Engineer: The target is the lysozyme inhibitor LprI-like N-terminal domain-containing protein from Roseovarius, possibly just one domain of it.

Target sequence: MTRFTLFLALTFGLATAAPADTIETEVQRVDEIVAMYLDAAMKFAHEIDTITGETTAVPALEASQTAWLAYRDAQCAFLATTFAGDPGTDMAVGACKMNLGEDRARELAKFIR

Starting binder: NEELEELLEELEEIQEELSEEYDGIYKEFQELKKELKEDDGENAEEIKEEISELKAELLDISMEKNFVDVSMKLVKMEMKDKEKAENKEEQEQ

Structure prediction before any mutation:
């Protein structure tokens, strides 16, 4: 029944976000969340390799995260160019990084249910 | 923030229980691996099947332990955010 207890902890929701002062602060918060989920997924990957005796899960996750970060930066860099130098560019880039980071955290969360 | 501290304590207790369960199963897993190595092949398929079942269980518990770990980190992040908001309000007064 410990798995049901874990579900109850999930449902409490840590939904109270502090007010954000800047877009850079919000991006940093999302980056920290992605890092938390990556660390958890990496522990799982290490466990897979330990139990199977192989050296494949950890490098695969590392490559996946490296590719994701490159994708995020490239996609948000392209978005920046569509603003043609307008003053809203920094906000749009920050929102882009936040949205992609939230999506990444959800994907990584699949390995810690 | 007594509610967050209570939640953190509950999560720590759950993590300890999961670690104890993991350690017990891991010892059994290691014993079966040793038994397979010493087997002359007559029972190898049965032993391999038991090992496979324990591997799945260990990975499931590992996923649960990782979820609890992230949950604890998120609670600590929320506690830190509330402390910053309180300090900022005191400075602005």
């Amino acid at each position: 029944m410990t798995r049901f207890t874990l579900f109850l902890a999930l449902t409490f929701g840590l939904a109270t976000a502090a007010p954000a002062d800047t877009i850079e602060t919000e991006v940093q918060r999302v980056d920290e969340i992605v890092a938390m989920y990556l660390d958890a997924a990496m522990k799982f990957a290490h466990e897979i390799d330990t139990i199977t005796g192989e050296t494949t899960a950890v490098p695969a996750l590392e490559a996946s995260q490296t590719a994701w970060l490159a994708y995020r930066d490239a996609q948000c860099a392209f978005l920046a160019t569509t603003f043609a130098g307008d003053p809203g560019t920094d906000m749009a880039v920050g929102a882009c990084k936040m949205n992609l980071g939230e999506d990444r955290a959800r994907e990584l969360a699949k390995f810690i249910r | 923030n007594e509610e967050l501290e209570e939640l953190l304590e509950e999560l720590e207790e759950i993590q300890e229980e999961l670690s104890e369960e993991y350690d017990g199963i891991y010892k059994e897993f290691q014993e079966l691996k040793k038994e397979l190595k010493e087997d002359d092949g007559e029972n190898a398929e049965e032993i391999k099947e038991e090992i496979s079942e324990l591997k799945a269980e260990l990975l499931d518990i590992s996923m649960e332990k990782n979820f609890v770990d992230v949950s604890m980190k998120l609670v600590k992040m929320e506690m830190k955010d509330k402390e910053k908001a309180e300090n900022k309000e005191e400075q602005e007064q």

All structures and outcomes here are computed predictions, untested by experiment.

Suppose the binder has tyrosine in place of Glu21 in helix 1 and tryptophan in place of Met63 in helix 2. Does it bind more poorly?

Analyst: Yes, far more poorly, by prediction, with no reliable pose. Glu21 has no lasting contact, but Met63 nestles against target Phe44, Phe111, Ile112 and Arg113. A rigid tryptophan may not fit there, though either mutation could be responsible. The starting design is the current lead.

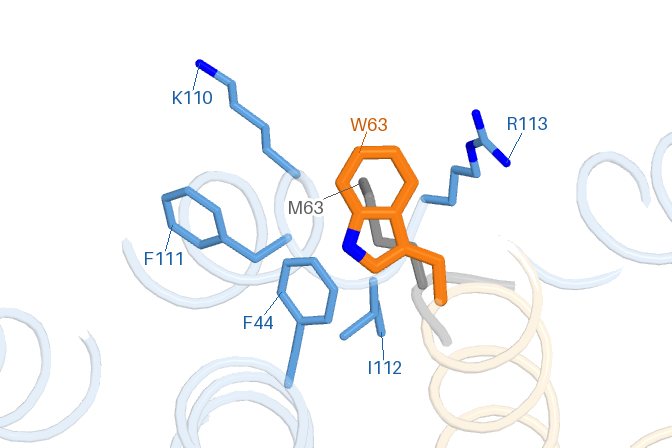
Tryptophan in place of Met63 near target Phe44, Phe111 and Ile112, with the old side chain gray, the new one orange and target residues blue. Dashes in these pictures mark polar contacts in a single prediction; the text counts only contacts that most of the models share.

Engineer: Do phenylalanine in place of Leu59 and tyrosine in place of Phe67, both in helix 2, cost any binding?

Analyst: No, predicted binding holds. Phe59 keeps target Phe44, Ile48 and Ile51 but loses Glu47. Tyr67 keeps target Ile112 and adds backbone hydrogen bonds to Phe4, Phe7 and Leu8, without net benefit. Neither is kept.

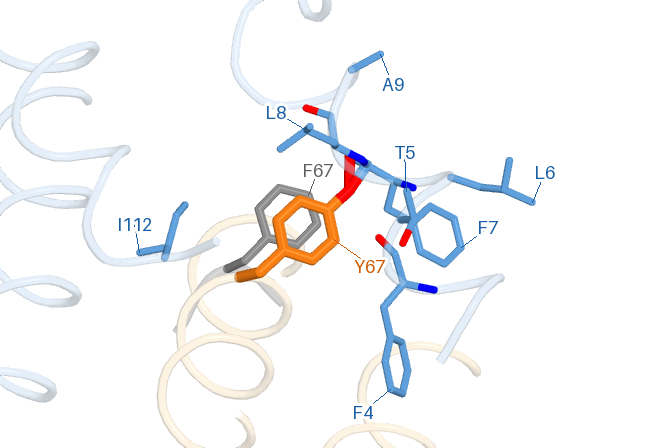
Tyrosine in place of Phe67, with target Phe4, Phe7, Leu8 and Ile112.

Engineer: Do arginine in place of Leu59 and isoleucine in place of Glu64, on that same helix, undermine the current lead?

Analyst: Yes, modelled binding weakens, so both are dropped. Arg59 loses target Glu47 and Ile51, and binder Tyr22 also lets go of Glu47. Charge may suit this greasy patch poorly, but the loss of Glu64's faint contacts with target Arg3 and Arg113 could contribute.

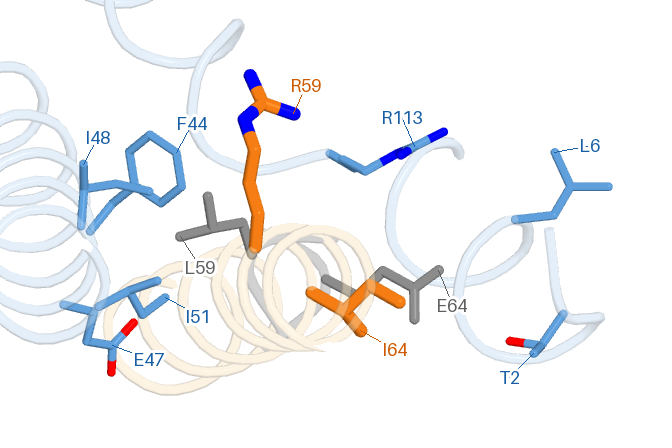
Arginine in place of Leu59 and isoleucine in place of Glu64, with target Phe44, Ile48, Ile51 and Arg113.

Engineer: Would glutamate in place of Leu58 and glutamine in place of Glu78, both in helix 2, hurt binding?

Analyst: No real effect is predicted, although the pose changes. Position 58 loses target Ile51, while Gln78 rests against target Leu14, which Glu78 only grazes. The current lead stays.

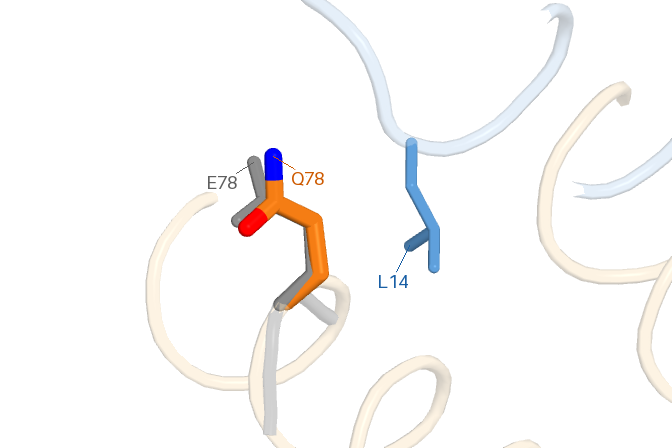
Glutamine in place of Glu78 beside target Leu14, with the old binder overlaid on the new pose.

Engineer: True or false: a variant with asparagine in place of Leu18 in helix 1 and glutamine in place of Asp69 in helix 2 matches the current lead.

Analyst: True, as modelled, and neither is kept. Position 18 stays off the interface. Gln69 trades a salt bridge with target Lys43 for a hydrogen bond, perhaps compensating by removing repulsion from target Asp39.

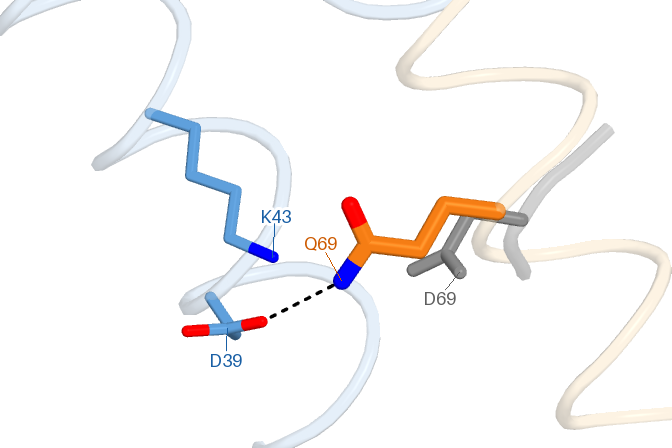
Glutamine in place of Asp69, with target Asp39 and Lys43.

Engineer: Suppose we have alanine in place of Glu17 in helix 1 and leucine in place of Phe67. Is binding poorer?

Analyst: No, it should be about as good. Position 17 has no stable contact either way, and Leu67 leans on target Arg113 instead of Ile112, so an aromatic ring seems optional here. The current lead stands.

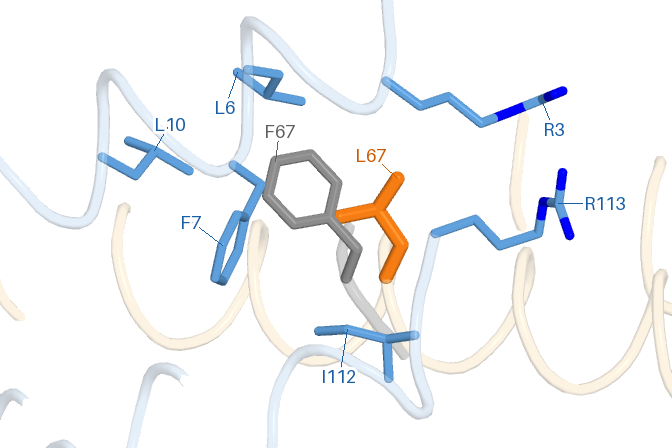
Leucine in place of Phe67, with target Ile112 and Arg113.

Engineer: Is there a cost to histidine in place of Tyr22 in helix 1 and alanine in place of Ile61 in helix 2?

Analyst: No, a large gain is predicted, and this becomes the current lead. His22 lies against target Glu47 and hydrogen-bonds to it, as tyrosine does, while position 61 stays out of contact. Binder Leu58 and Ser62 now reach Glu47, and Leu74 reaches target Tyr37. Smaller side chains may let the helices settle better, but neither mutation can be credited alone.

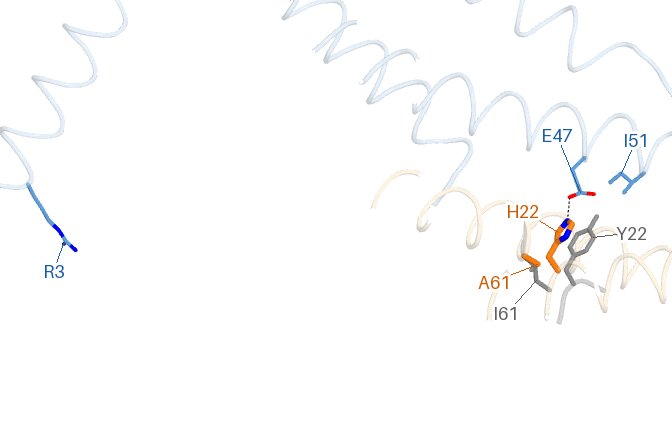
Histidine in place of Tyr22 and alanine in place of Ile61, with target Glu47 and Ile51.

Engineer: Does arginine in place of Ser62, in helix 2, undermine that?

Analyst: No, the prediction improves, making this the current lead. Serine only touches target Glu47. Arginine forms a salt bridge with it and lays its long chain against target Lys43 and Phe44, which probably outweighs binder Leu74 losing target Tyr37.

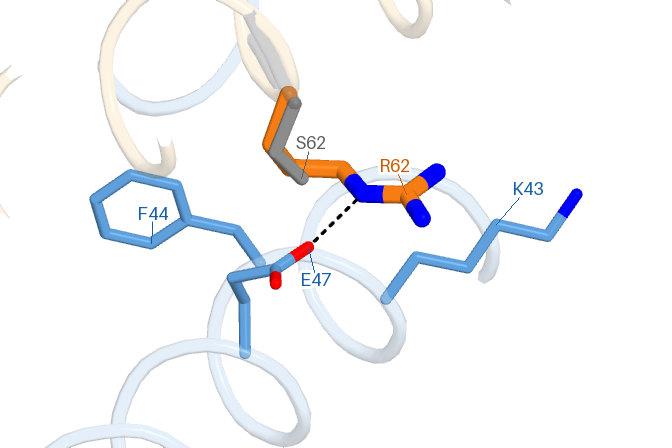
Arginine in place of Ser62 with target Lys43, Phe44 and Glu47, the old binder overlaid on the new pose.

Engineer: Would valine in place of Leu59 and arginine in place of Lys73, in helix 2, hurt?

Analyst: Yes, they are predicted to hurt badly, leaving no dependable pose, so both are dropped. Valine may be too short to cover target Phe44 and Ile51, and it favors helices less. Lys73 lies on target Met36 and pairs with Asp39, where arginine's broader tip might fit poorly.

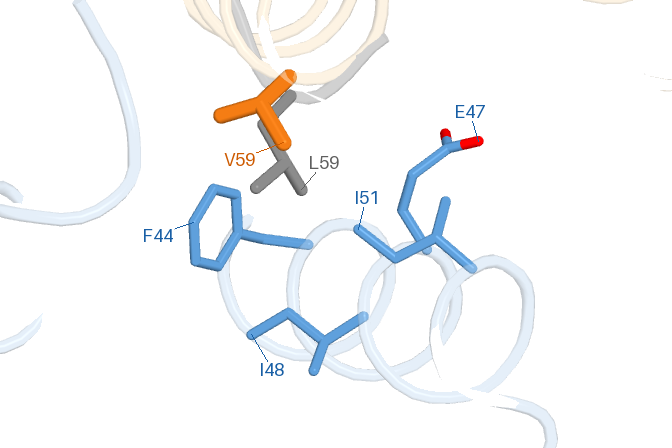
Valine in place of Leu59 near target Phe44, Glu47 and Ile51, the variant overlaid on the earlier pose.

Engineer: True or false: isoleucine in place of Leu18, with glutamine in place of Glu78, leaves binding about equal.

Analyst: True, by prediction. Position 18 again makes no lasting contact, and position 78 swaps a salt bridge with target Arg29 for contact with Leu14. Neither is kept.

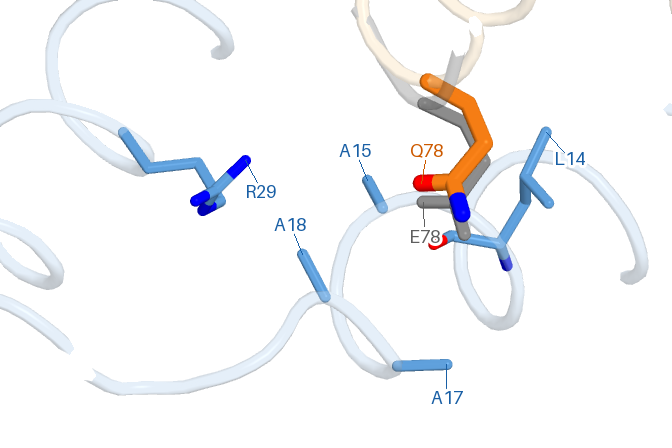
Glutamine in place of Glu78, with target Leu14 and Arg29.

Engineer: Suppose we add glutamate in place of Leu7 in helix 1 and phenylalanine in place of Leu74 in helix 2. Is this a poorer binder?

Analyst: No, a better one is predicted, and it becomes the current lead. Leu74 reaches only target Met36, whereas the ring spans Leu8, Ile33, Met36 and Tyr37. Binder Tyr26 also gains target Thr50. Filling that hydrophobic patch plausibly helps, though Glu7, off the interface, could contribute indirectly.

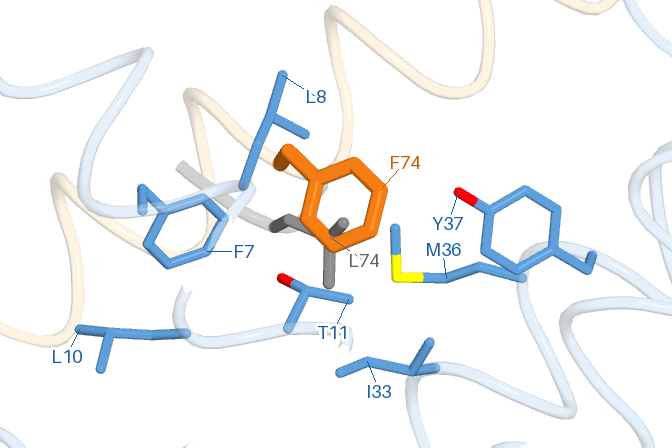
Phenylalanine in place of Leu74, with target Leu8, Ile33, Met36 and Tyr37.

Engineer: Do glutamine in place of Glu64 and lysine in place of Met77, in helix 2, cost anything?

Analyst: Yes, a great deal of predicted binding, and the pose becomes uncertain. Glu64 only brushes target Arg113, but Met77 sits against target Arg29, Glu32 and Met36. Lysine may bring unwelcome charge near Arg29. Both are dropped.

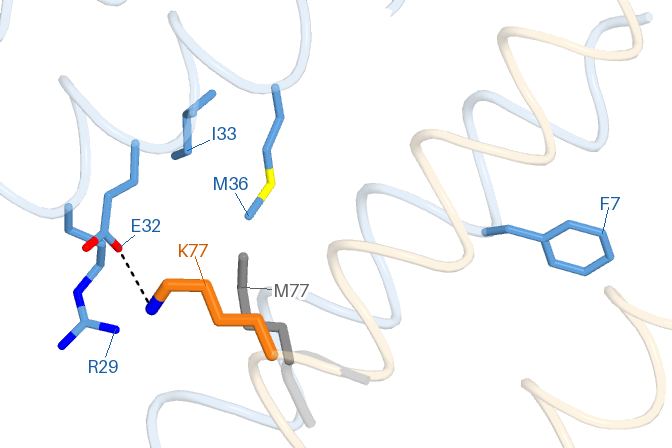
Lysine in place of Met77, with target Arg29, Glu32 and Met36.

Engineer: Do histidine in place of Tyr26 in helix 1 and tyrosine in place of Lys55 in helix 2 undermine the current lead?

Analyst: Yes, severely in the prediction, with no trustworthy pose. Tyr26 rests on target Thr50 and Lys55 on Ile51. Shortening one or thickening the other might spoil that fit, so both stay as they are.

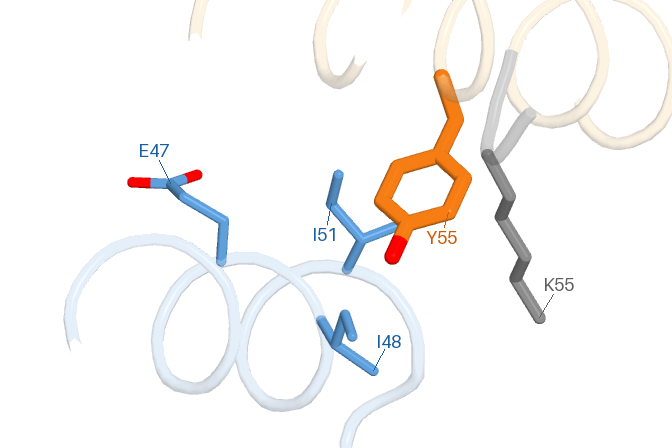
Tyrosine in place of Lys55, with target Glu47, Ile48 and Ile51.

Engineer: Would lysine in place of His22 and asparagine in place of Lys73 hurt?

Analyst: Yes, predicted binding falls sharply, no clear pose emerges, and neither is kept. Lysine lacks the ring that lies on target Glu47, and short, neutral asparagine cannot form a salt bridge with target Asp39. Either could matter.

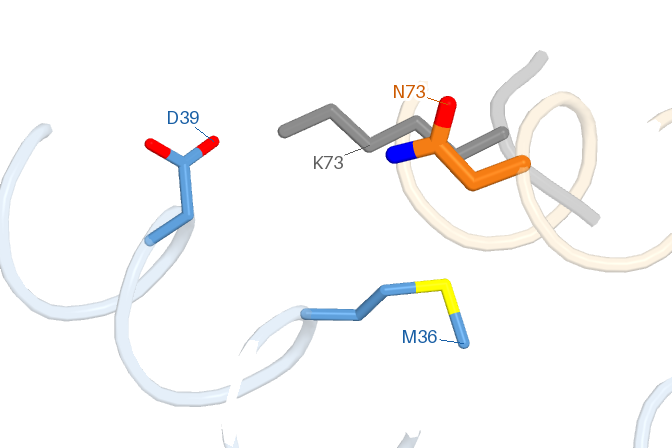
Asparagine in place of Lys73, with target Met36 and Asp39.

Engineer: True or false: glutamine in place of Asp69, alone, matches the current lead.

Analyst: False; it is predicted to bind far worse, without a reliable pose, so Asp69 stays. Its salt bridge with target Lys43 may matter more now that binder Arg62 adds positive charge nearby. The contacts alone don't explain why the earlier variant tolerates this mutation.

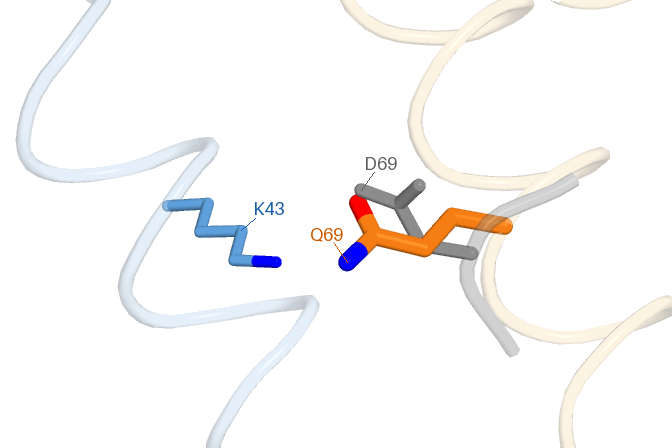
Glutamine in place of Asp69, with target Lys43.

Engineer: Suppose we have aspartate in place of Glu7 and serine in place of Phe74. Is binding poorer?

Analyst: Yes, much poorer as modelled, so both are dropped. Position 7 remains off the interface. Small, polar serine loses all the ring's contacts, and binder Met77 loses target Arg29 and Glu32. This supports a need for hydrophobic bulk at 74.

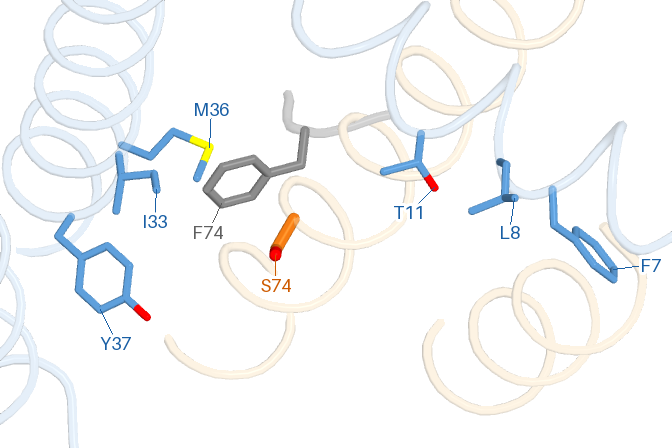
Serine in place of Phe74, with target Leu8, Ile33, Met36 and Tyr37.

Engineer: Do aspartate in place of Glu64 and glutamate in place of Asp81, in helix 2, cost anything?

Analyst: No, computed binding holds. Asp64 turns a faint contact with target Arg113 into a salt bridge, and Glu81 preserves the one with target Arg29. Neither is kept.

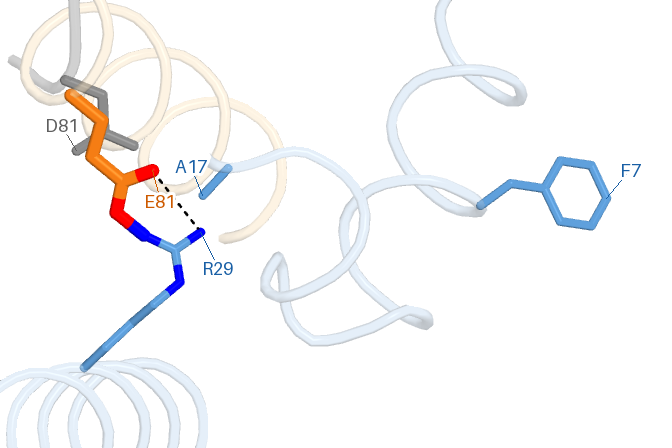
Glutamate in place of Asp81, with target Arg29.

Engineer: Which design is best overall?

Analyst: The current lead, carrying Glu7, His22, Ala61, Arg62 and Phe74. It has a confidently modelled interface and is predicted to bind far better than the start.

Final binder: NEELEEELEELEEIQEELSEEHDGIYKEFQELKKELKEDDGENAEEIKEEISELKAELLDARMEKNFVDVSMKFVKMEMKDKEKAENKEEQEQ

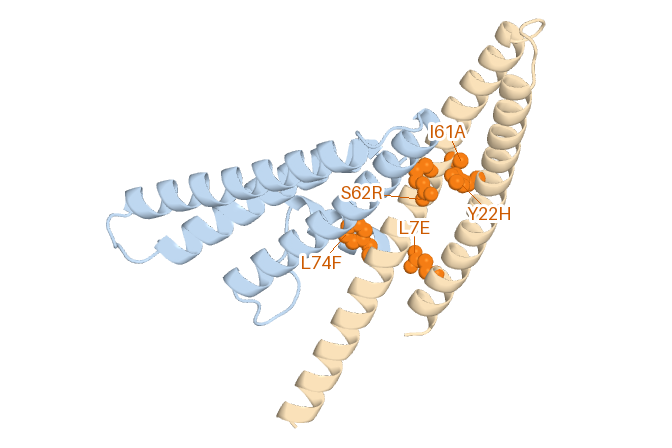
The final complex, with the target pale blue, the binder pale orange and side chains that differ from the start as orange spheres.

Engineer: What does this target want from a binder?

Analyst: The predictions favor a long helix mixing hydrophobic side chains with matched charges. On the binder, that means leucine or phenylalanine at 59 and methionine at 63 against target Phe44, Val70 and phenylalanine at 74 by target Tyr37, and methionine at 77 on target Met36. Binder Arg62 and His22 engage target Glu47, Asp69 pairs with target Lys43, Lys73 with target Asp39, and an acid at 81 with target Arg29. Binder Asn66 hydrogen-bonds to the target's backbone, while Tyr26 and Lys55 cover target Thr50 and Ile51.

Binder positions 18, 67 and 78 appear tolerant. The predictions argue against neutralizing Asp69 in the final design and, less firmly because these mutations come paired, against charge or shortening at 59, tryptophan at 63, replacing Lys73, serine at 74 and lysine at 77.